# Tuning a nanobody against a Bacillota acylphosphatase

Target acylphosphatase: MKTYKLLARGRVQGVGFRYTCTSLAKKVNVFGSVKNLANGDVEIILQGEGNNREEFITQIKNNQVNSAAQVESLEVIDTYDAQEMNDFQIRY

Starting nanobody: EVQLVESGGGLVQPGGSLRLSCAASDYTSSIKGVGWYRQAPGKGREFVAAILRTGSTFYADSVKGRFTISRDNSKNTVYLQMNSLRAEDTAVYYCAAELGGNYNRPYWGQGTQVTVSS

Modelled complex:
């Protein structure tokens, strides 16, 4: 399953951003995980059909889902094949 | 080390209410947020609600308007008031406490069963 690793930078930790990602993932029907990184960034692992994946990215990038967070950039930093995921989880 | 104890689960009819509690057994000032998660048979664990130290609250769309998360700082306890319960709310409910952005390993409770059945 084609898998995208995204890096979110900005004010993305301590503001409920990961919770927002889980809710959005269910709404737009994408799968993966979200994890805080030690440097203050957030890592997102994403699987989904192209239209659904684009909608997820667009809403996060445009700060449409959480007024307390401020995403300054959202970049695809890796693309690889992985085991198919069937949920979207917060990872640690 | 923080330990969390959930309580308040049980059997309830559709349309009923339950109040879950998540009490910290060893309070620390480093807790930055508390969340509720649930896991139904045959499904993955899903986010339900969270409250941050700032007082900000977050809800999954499936529970918004029916569940309310709140905190009593004097008792180191976070509550989840669950109203208008449905069969699909049947799950084990877990609370999790997070200590901060760069130290993001949560402390988990052992879970409390909620069963909504006629």
């Amino acid at each position: 399953m084609k898998t995208y690793k995204l890096l979110a930078r900005g004010r993305v930790q301590g503001v409920g951003f990961r919770y927002t990602c889980t809710s959005l993932a269910k709404k737009v029907n994408v799968f993966g995980s979200v994890k805080n990184l030690a440097n203050g960034d957030v890592e997102i692992i994403l699987q989904g059909e192209g239209n659904n994946r684009e909608e997820f990215i667009t809403q996060i990038k445009n700060n449409q889902v959480n007024s307390a967070a401020q995403v300054e950039s959202l970049e695809v930093i890796d693309t690889y094949d992985a085991q198919e995921m069937n949920d979207f989880q917060i990872r640690y | 080390e923080v330990q969390l104890v959930e309580s308040g689960g049980g059997l309830v009819q559709p349309g009923g209410s339950l109040r879950l509690s998540c009490a910290a057994s060893d309070y620390t000032s480093s807790i930055k947020g508390v969340g509720w998660y649930r896991q139904a048979p045959g499904k993955g664990r899903e986010f339900v609600a969270a409250i941050l130290r700032t007082g900000s609250t977050f809800y999954a769309d499936s529970v918004k308007g029916r569940f309310t998360i709140s905190r009593d700082n004097s008792k180191n306890t976070v509550y989840l008031q669950m109203n208008s319960l449905r069969a699909e709310d049947t799950a084990v409910y877990y609370c999790a406490a997070e200590l901060g952005g760069n130290y993001n390993r949560p402390y988990w409770g052992q879970g409390t069963q909620v069963t909504v059945s006629s």

Residues are numbered sequentially along each chain, not by an antibody scheme. All structures and outcomes here are computed predictions of the interface, not measurements.

The site centers on the target's helical Tyr19, against which the nanobody packs Phe47, Ala50 and Phe58. Phe58 and Leu52, both in CDR2, meet the target's loop residues Gly16 and Val15, respectively. In CDR3, Glu98 forms a salt bridge with the target's Arg18 and a hydrogen bond to its Tyr92, while Asn104 rests on its Asn36. The nanobody's Pro106 and Trp108 also pack on Tyr92.

Each trial mutates the incumbent, the best nanobody so far, and is compared with it.

## Tyr92 and the Val15 loop

Trial 1 makes P106E, which is predicted to destabilize the complex. Pro106 lies against the target's Tyr92, whereas the glutamate variant cannot be placed with confidence. A compact, rigid ring may suit this aromatic neighbor better than a flexible, charged chain.

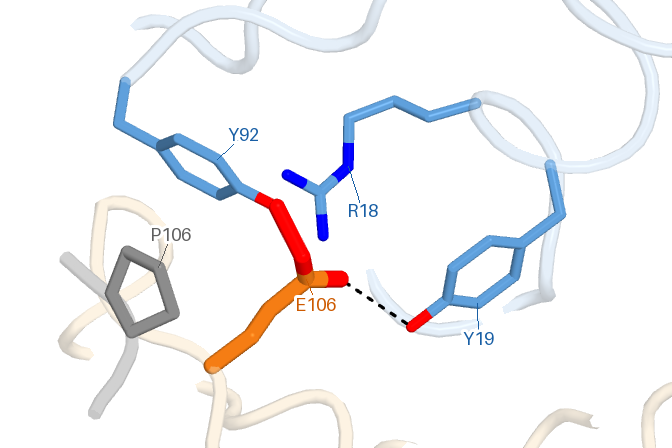
P106E beside the target's Arg18, Tyr19 and Tyr92, with the old side chain gray, the new one orange and target residues blue. Dashes in these pictures mark polar contacts in a single prediction; the text follows the consensus of the predictions, so the two can differ.

In trial 2, L52H and N102I together are predicted to destabilize the complex. Leu52 makes a hydrophobic contact with the target's Val15, and Asn102 only grazes its Gln13 and residues 37–40. Polar histidine may be a poorer partner for valine, but the new pose is uncertain and either mutation could be responsible.

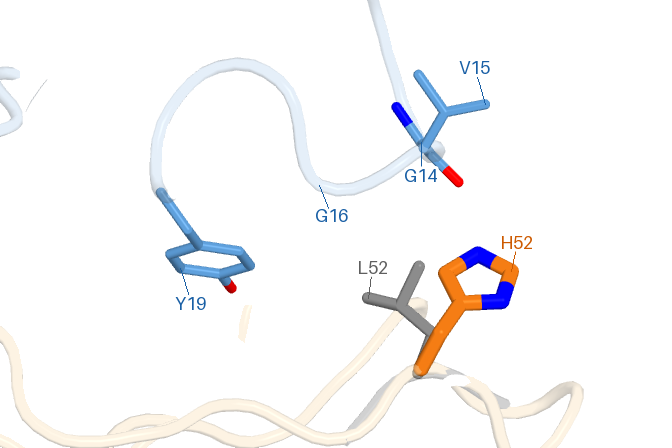
L52H, laid onto the earlier pose, near the target's Gly14, Val15, Gly16 and Tyr19.

## Around Tyr19

Trial 3 tries G33T in CDR1, and the prediction is a more stable complex. Gly33 has no steady target contact, while Thr33 packs against the target's Tyr19. The small branched side chain probably fills spare room beside the ring. This design becomes the incumbent.

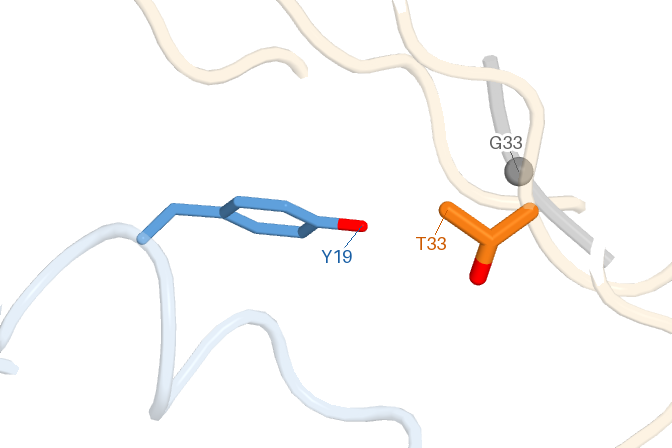
G33T beside the target's Tyr19.

F58R, in trial 4, is predicted to destabilize the complex severely. Phe58 covers the target's Gly16 and Tyr19, and with arginine no reliable pose emerges. A flat ring likely fits over glycine's exposed backbone better than a long, charged chain does.

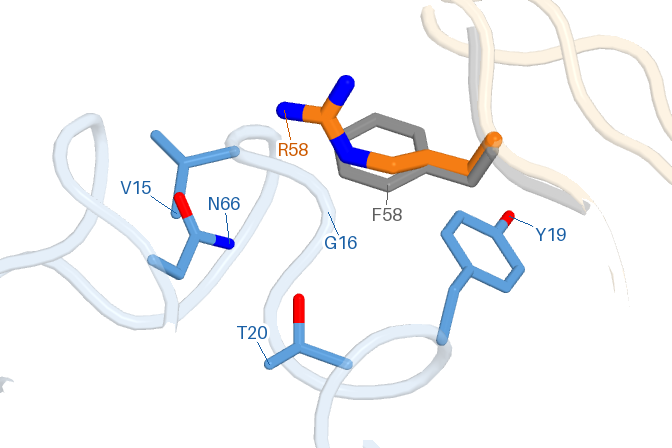
F58R, laid onto the earlier pose, near the target's Val15, Gly16, Tyr19 and Thr20.

Trial 5 pairs F58Y with Y103R and is predicted to stabilize the complex greatly. Tyr58 keeps the ring's contacts, adds packing on the target's Thr20 and hydrogen-bonds to the backbone of its Val15. Where Tyr103 only brushed the target's Gln13 and Asn36, Arg103 packs on Gln13 and Gly14 and uses its backbone to hydrogen-bond to Asn36. Neighboring Asn104 picks up packing on the target's Asn36 and Ala38. Both mutations add contacts, so the credit cannot be divided, and both are carried forward.

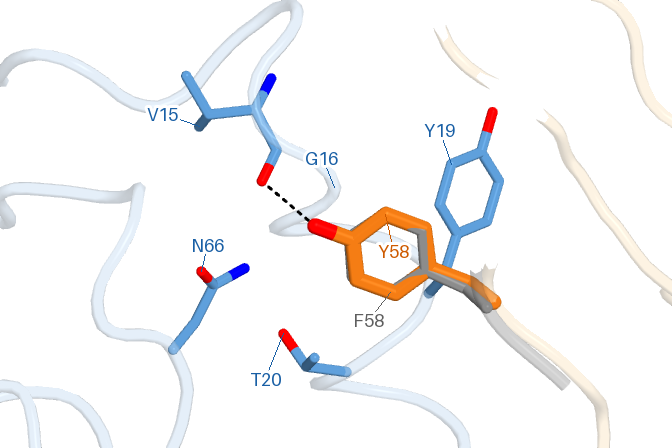
F58Y with the target's Val15, Gly16, Tyr19 and Thr20.

For trial 6, T33W, A50L and N104W are combined, with a large predicted loss of stability. In the incumbent, Thr33 and Ala50 touch the target's Tyr19, and Asn104 lies along its Asn36, Leu37 and Ala38. All three replacements are bulkier, so crowding is plausible, though no dependable pose shows where.

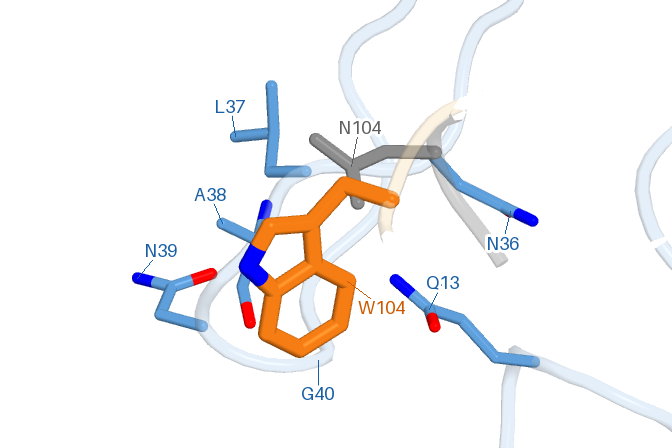
N104W, laid onto the earlier pose, near the target's Asn36, Leu37 and Ala38.

## The Asn36 strand and its flanks

Trial 7 introduces N102D and N104S, which are predicted to destabilize the complex sharply. Position 102 has no steady contact before or after. Ser104 loses asparagine's packing on target residues 36–38, and Arg103 loses its contact with the target's Gly14 and its hydrogen bond to Asn36. New packing between Glu98 and the target's Tyr92 evidently does not compensate.

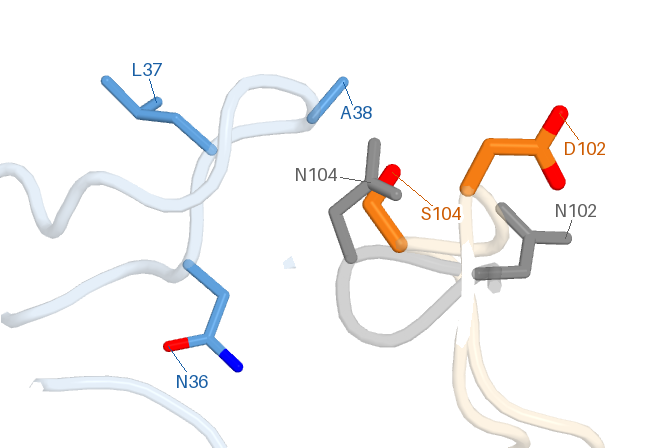
N104S and N102D near the target's Asn36, Leu37 and Ala38.

T54S with N104S, in trial 8, is also predicted to leave the complex much less stable. Neither residue at position 54 holds a target contact. Ser104 gives up target residues 36–38 and merely skims Tyr92, while Arg103 lets go of the target's Gln13, Gly14 and Asn36. The shared pattern points toward N104S.

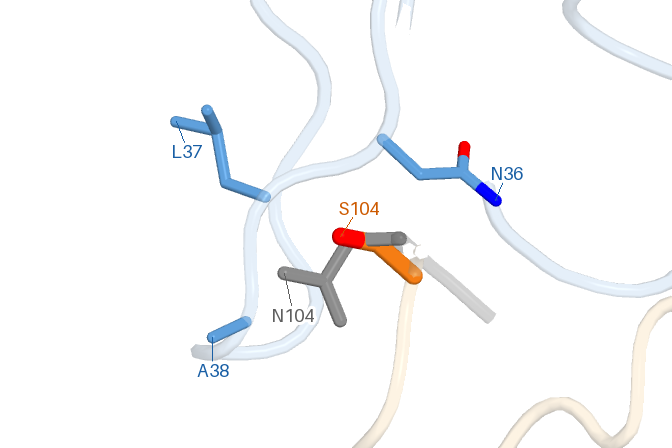
N104S near the target's Asn36, Leu37 and Ala38.

Trial 9 combines Y58F and P106S, and strong destabilization is predicted. Phenylalanine lacks the hydroxyl available to bond with the target's Val15, and serine lacks the ring that meets its Tyr92. The pose is uncertain, and the two effects cannot be separated.

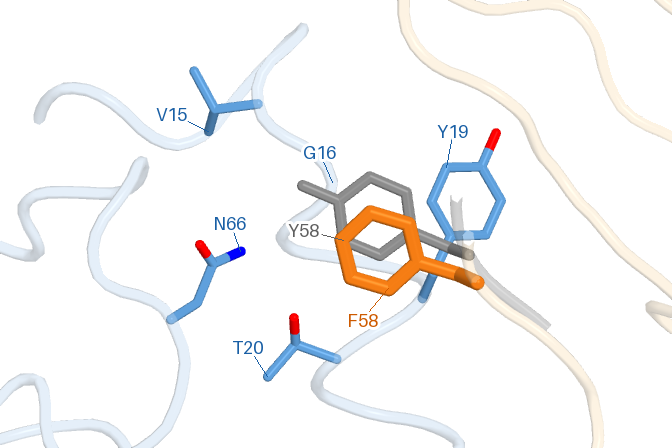
Y58F near the target's Val15, Gly16, Tyr19 and Thr20.

Tested alone in trial 10, N102D is predicted to destabilize the complex. Neither asparagine nor aspartate steadily touches the target, so the contacts offer no explanation.

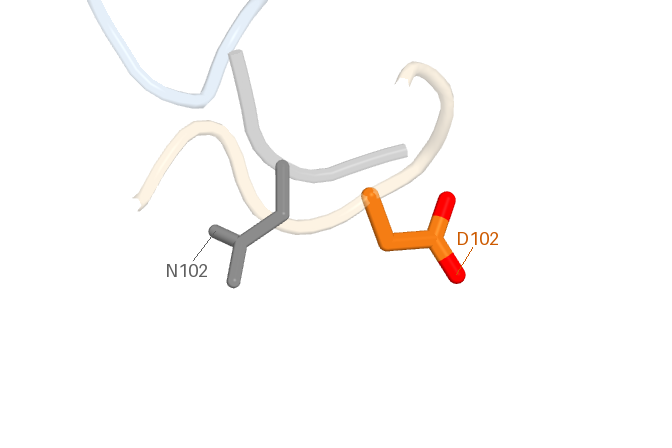
N102D, with the old binder laid onto the new pose and no target residue close enough to draw.

## Position 33 and the target's tyrosines

Trial 11 brings T33S, A50Q and Y58H, for a steep predicted drop in stability. All three original residues pack on the target's Tyr19. The replacements remove a methyl group, add polar bulk and shorten the reach toward the target's Val15, respectively. Any could matter, and the variant has no trustworthy pose.

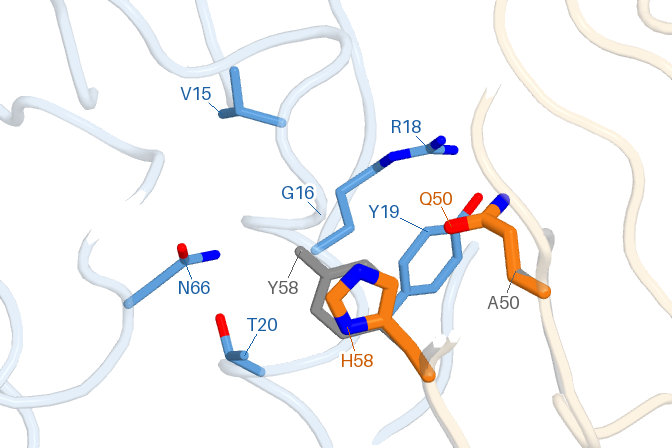
Y58H and A50Q, laid onto the earlier pose, near the target's Val15, Gly16, Arg18 and Tyr19.

In trial 12, T33A plus P106S is predicted to destabilize the complex heavily. The pair trims the side chains meeting the target's Tyr19 and Tyr92, and the model cannot settle on a placement. Reduced packing at either site could be the cause.

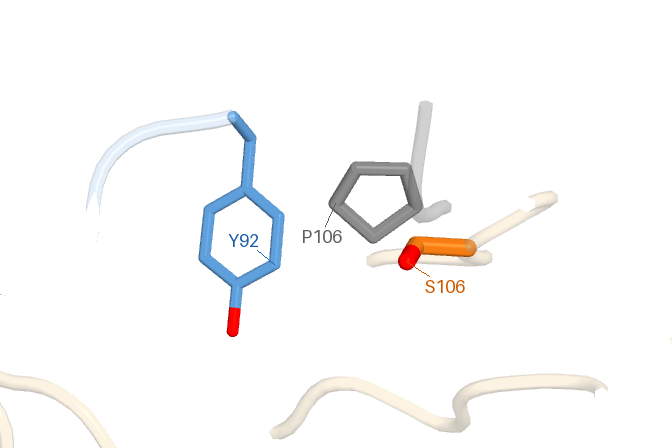
P106S beside the target's Tyr92.

T33R alone, in trial 13, is predicted to be highly destabilizing. Threonine's contact with the target's Tyr19 gives way to an unresolved pose. The space may be too small for arginine, whose charge could also repel the target's nearby Arg18.

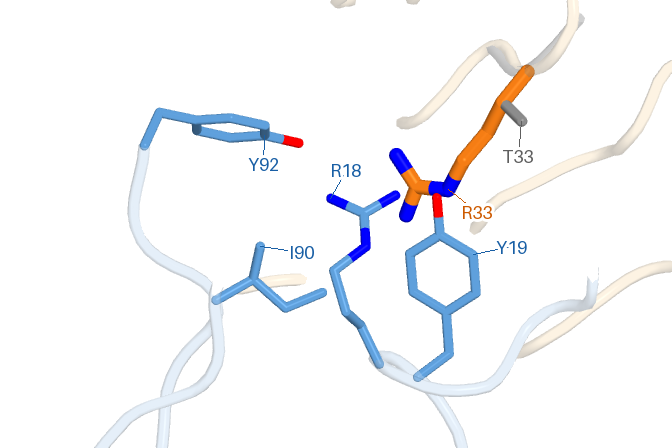
T33R, laid onto the earlier pose, near the target's Arg18, Tyr19, Ile90 and Tyr92.

## CDR3 along Asn36 and Leu37

Trial 14 isolates N104S, which is predicted to destabilize the complex substantially. Packing on target residues 36–38 dwindles to faint contact with Asn36 and Tyr92, and Arg103 again loses the target's Gln13, Gly14 and Asn36. In this background, Asn104 appears to help position its neighbor.

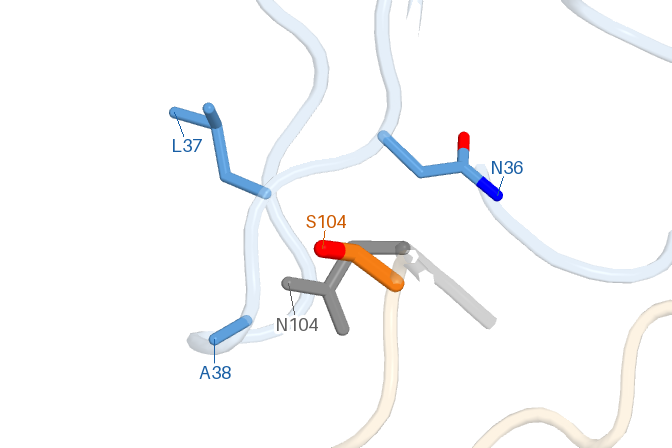
N104S alone, near the target's Asn36, Leu37 and Ala38.

Trial 15 joins G101R, N102D and N104S, and the combination is predicted to stabilize the complex. Ser104 now packs on the target's Asn36 and Leu37, Asp102 lightly touches its Ala38, and Arg103 keeps its contacts. Arg101, like the glycine before it, has no steady target contact, yet it is the only difference from trial 7. It may restrict the loop's shape or balance Asp102's charge, but the contacts do not establish how it helps. All three mutations enter the incumbent.

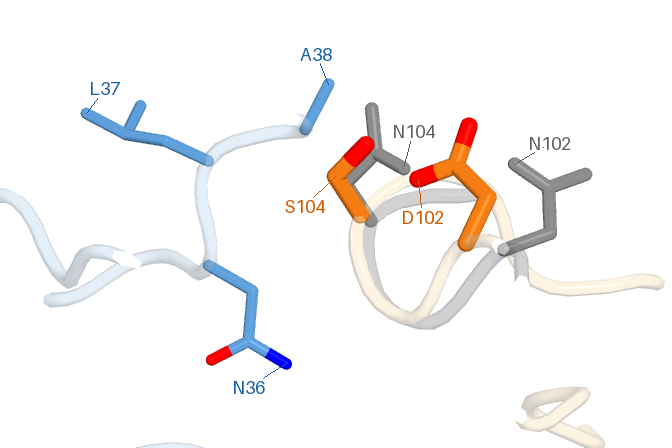
N104S and N102D in trial 15, near the target's Asn36, Leu37 and Ala38.

## The CDR2 and CDR3 contact patches

With L52F, Y58W and S104R, trial 16 is predicted to destabilize the complex considerably. Larger side chains replace Leu52 on the target's Val15, Tyr58 on its Gly16 and Tyr19, and Ser104 on its Asn36 and Leu37. Crowding or loss of the tyrosine hydroxyl could contribute, but no convincing pose is found.

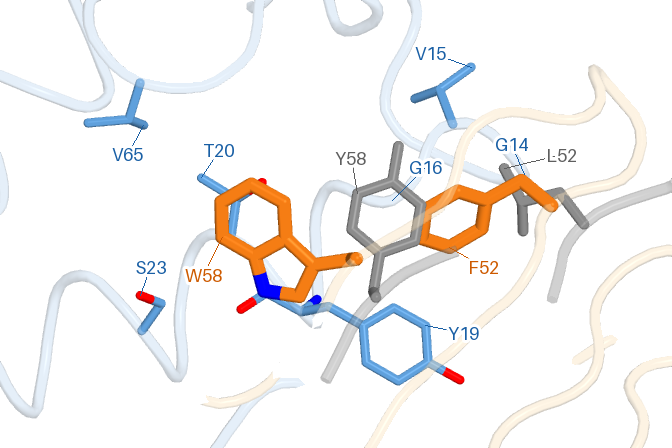
Y58W and L52F near the target's Gly14, Val15, Gly16 and Tyr19.

A large destabilization is predicted for P106I in trial 17. Isoleucine is hydrophobic, yet proline's packing on the target's Tyr92 is replaced by an uncertain pose. Together with the glutamate result, this suggests that proline's shape or backbone constraint matters beyond its nonpolar surface.

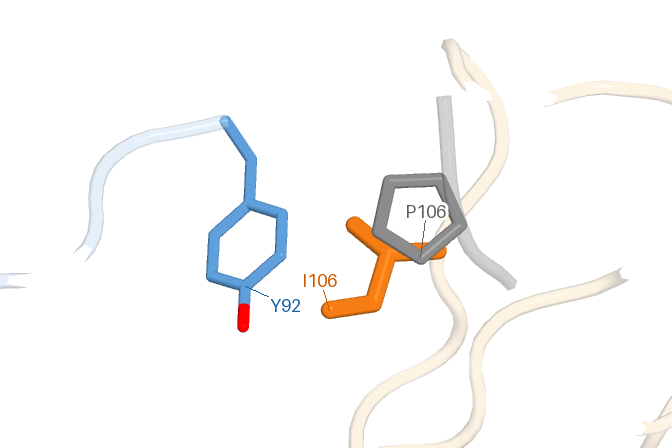
P106I beside the target's Tyr92.

Trial 18 makes Y58N and S104N, which are predicted to destabilize the complex drastically, and the pose becomes unreliable. Position 58 loses the ring that covers the target's Gly16 and Tyr19, along with the hydroxyl near its Val15. That is the likelier cause, since Asn104 packed on the target's Asn36 and Leu37 in an earlier incumbent, but neither mutation is isolated here.

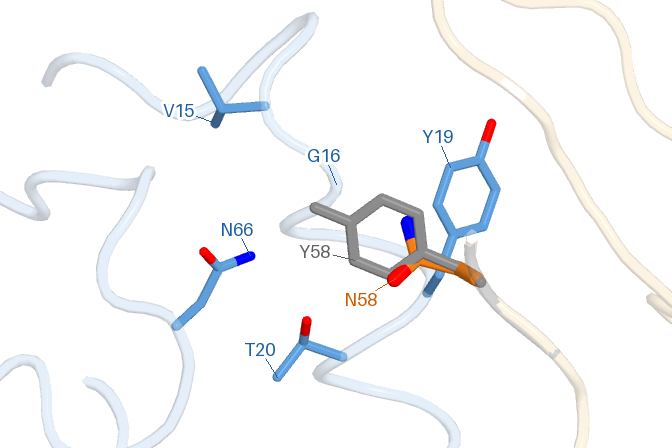
Y58N, laid onto the earlier pose, near the target's Val15, Gly16, Tyr19 and Thr20.

## What this target wants

The best design overall comes from trial 15: EVQLVESGGGLVQPGGSLRLSCAASDYTSSIKTVGWYRQAPGKGREFVAAILRTGSTYYADSVKGRFTISRDNSKNTVYLQMNSLRAEDTAVYYCAAELGRDRSRPYWGQGTQVTVSS

It carries G33T, F58Y, G101R, N102D, Y103R and N104S. Its modelled interface is confident, and the complex is predicted to be far more stable than at the start.

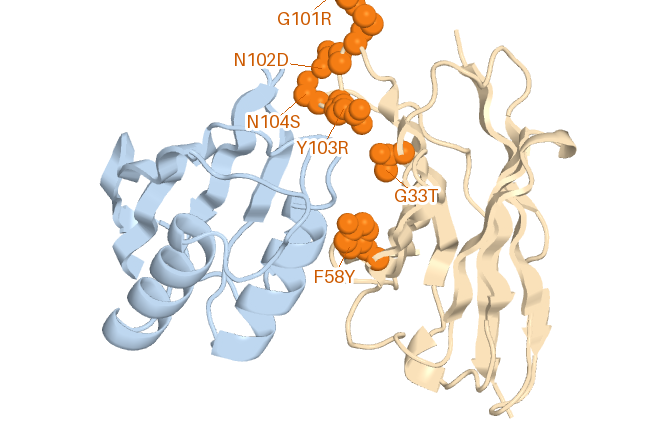
The whole final complex, with the target pale blue, the nanobody pale orange and side chains that differ from the start as orange spheres.

Around the target's Val15, Gly16 and Tyr19, the predictions favor tyrosine at nanobody position 58, supplying both a ring and a hydrogen bond, alongside Leu52, Ala50 and Phe47. Small, branched threonine is favored at 33, although its Tyr19 contact is not steady in the final model.

At the target's Arg18 and Tyr92, the favored designs keep acidic Glu98, rigid Pro106 and aromatic Trp108. The final model also places framework Tyr37 and Phe47 against the target's Ile90, Glu46 against its Gln89 and Asp61 against its Lys26. Of these nanobody residues, only Pro106 is probed by mutation.

Along the target's Gln13, Gly14, Asn36 and Leu37, the predictions favor a loop that seats Arg103, with a small polar residue at 104: asparagine, or serine when Arg101 and Asp102 accompany it. They disfavor replacing Pro106, putting arginine at 33 or 58, enlarging several contact residues at once, and adopting Asp102 or Ser104 without the rest of that loop combination.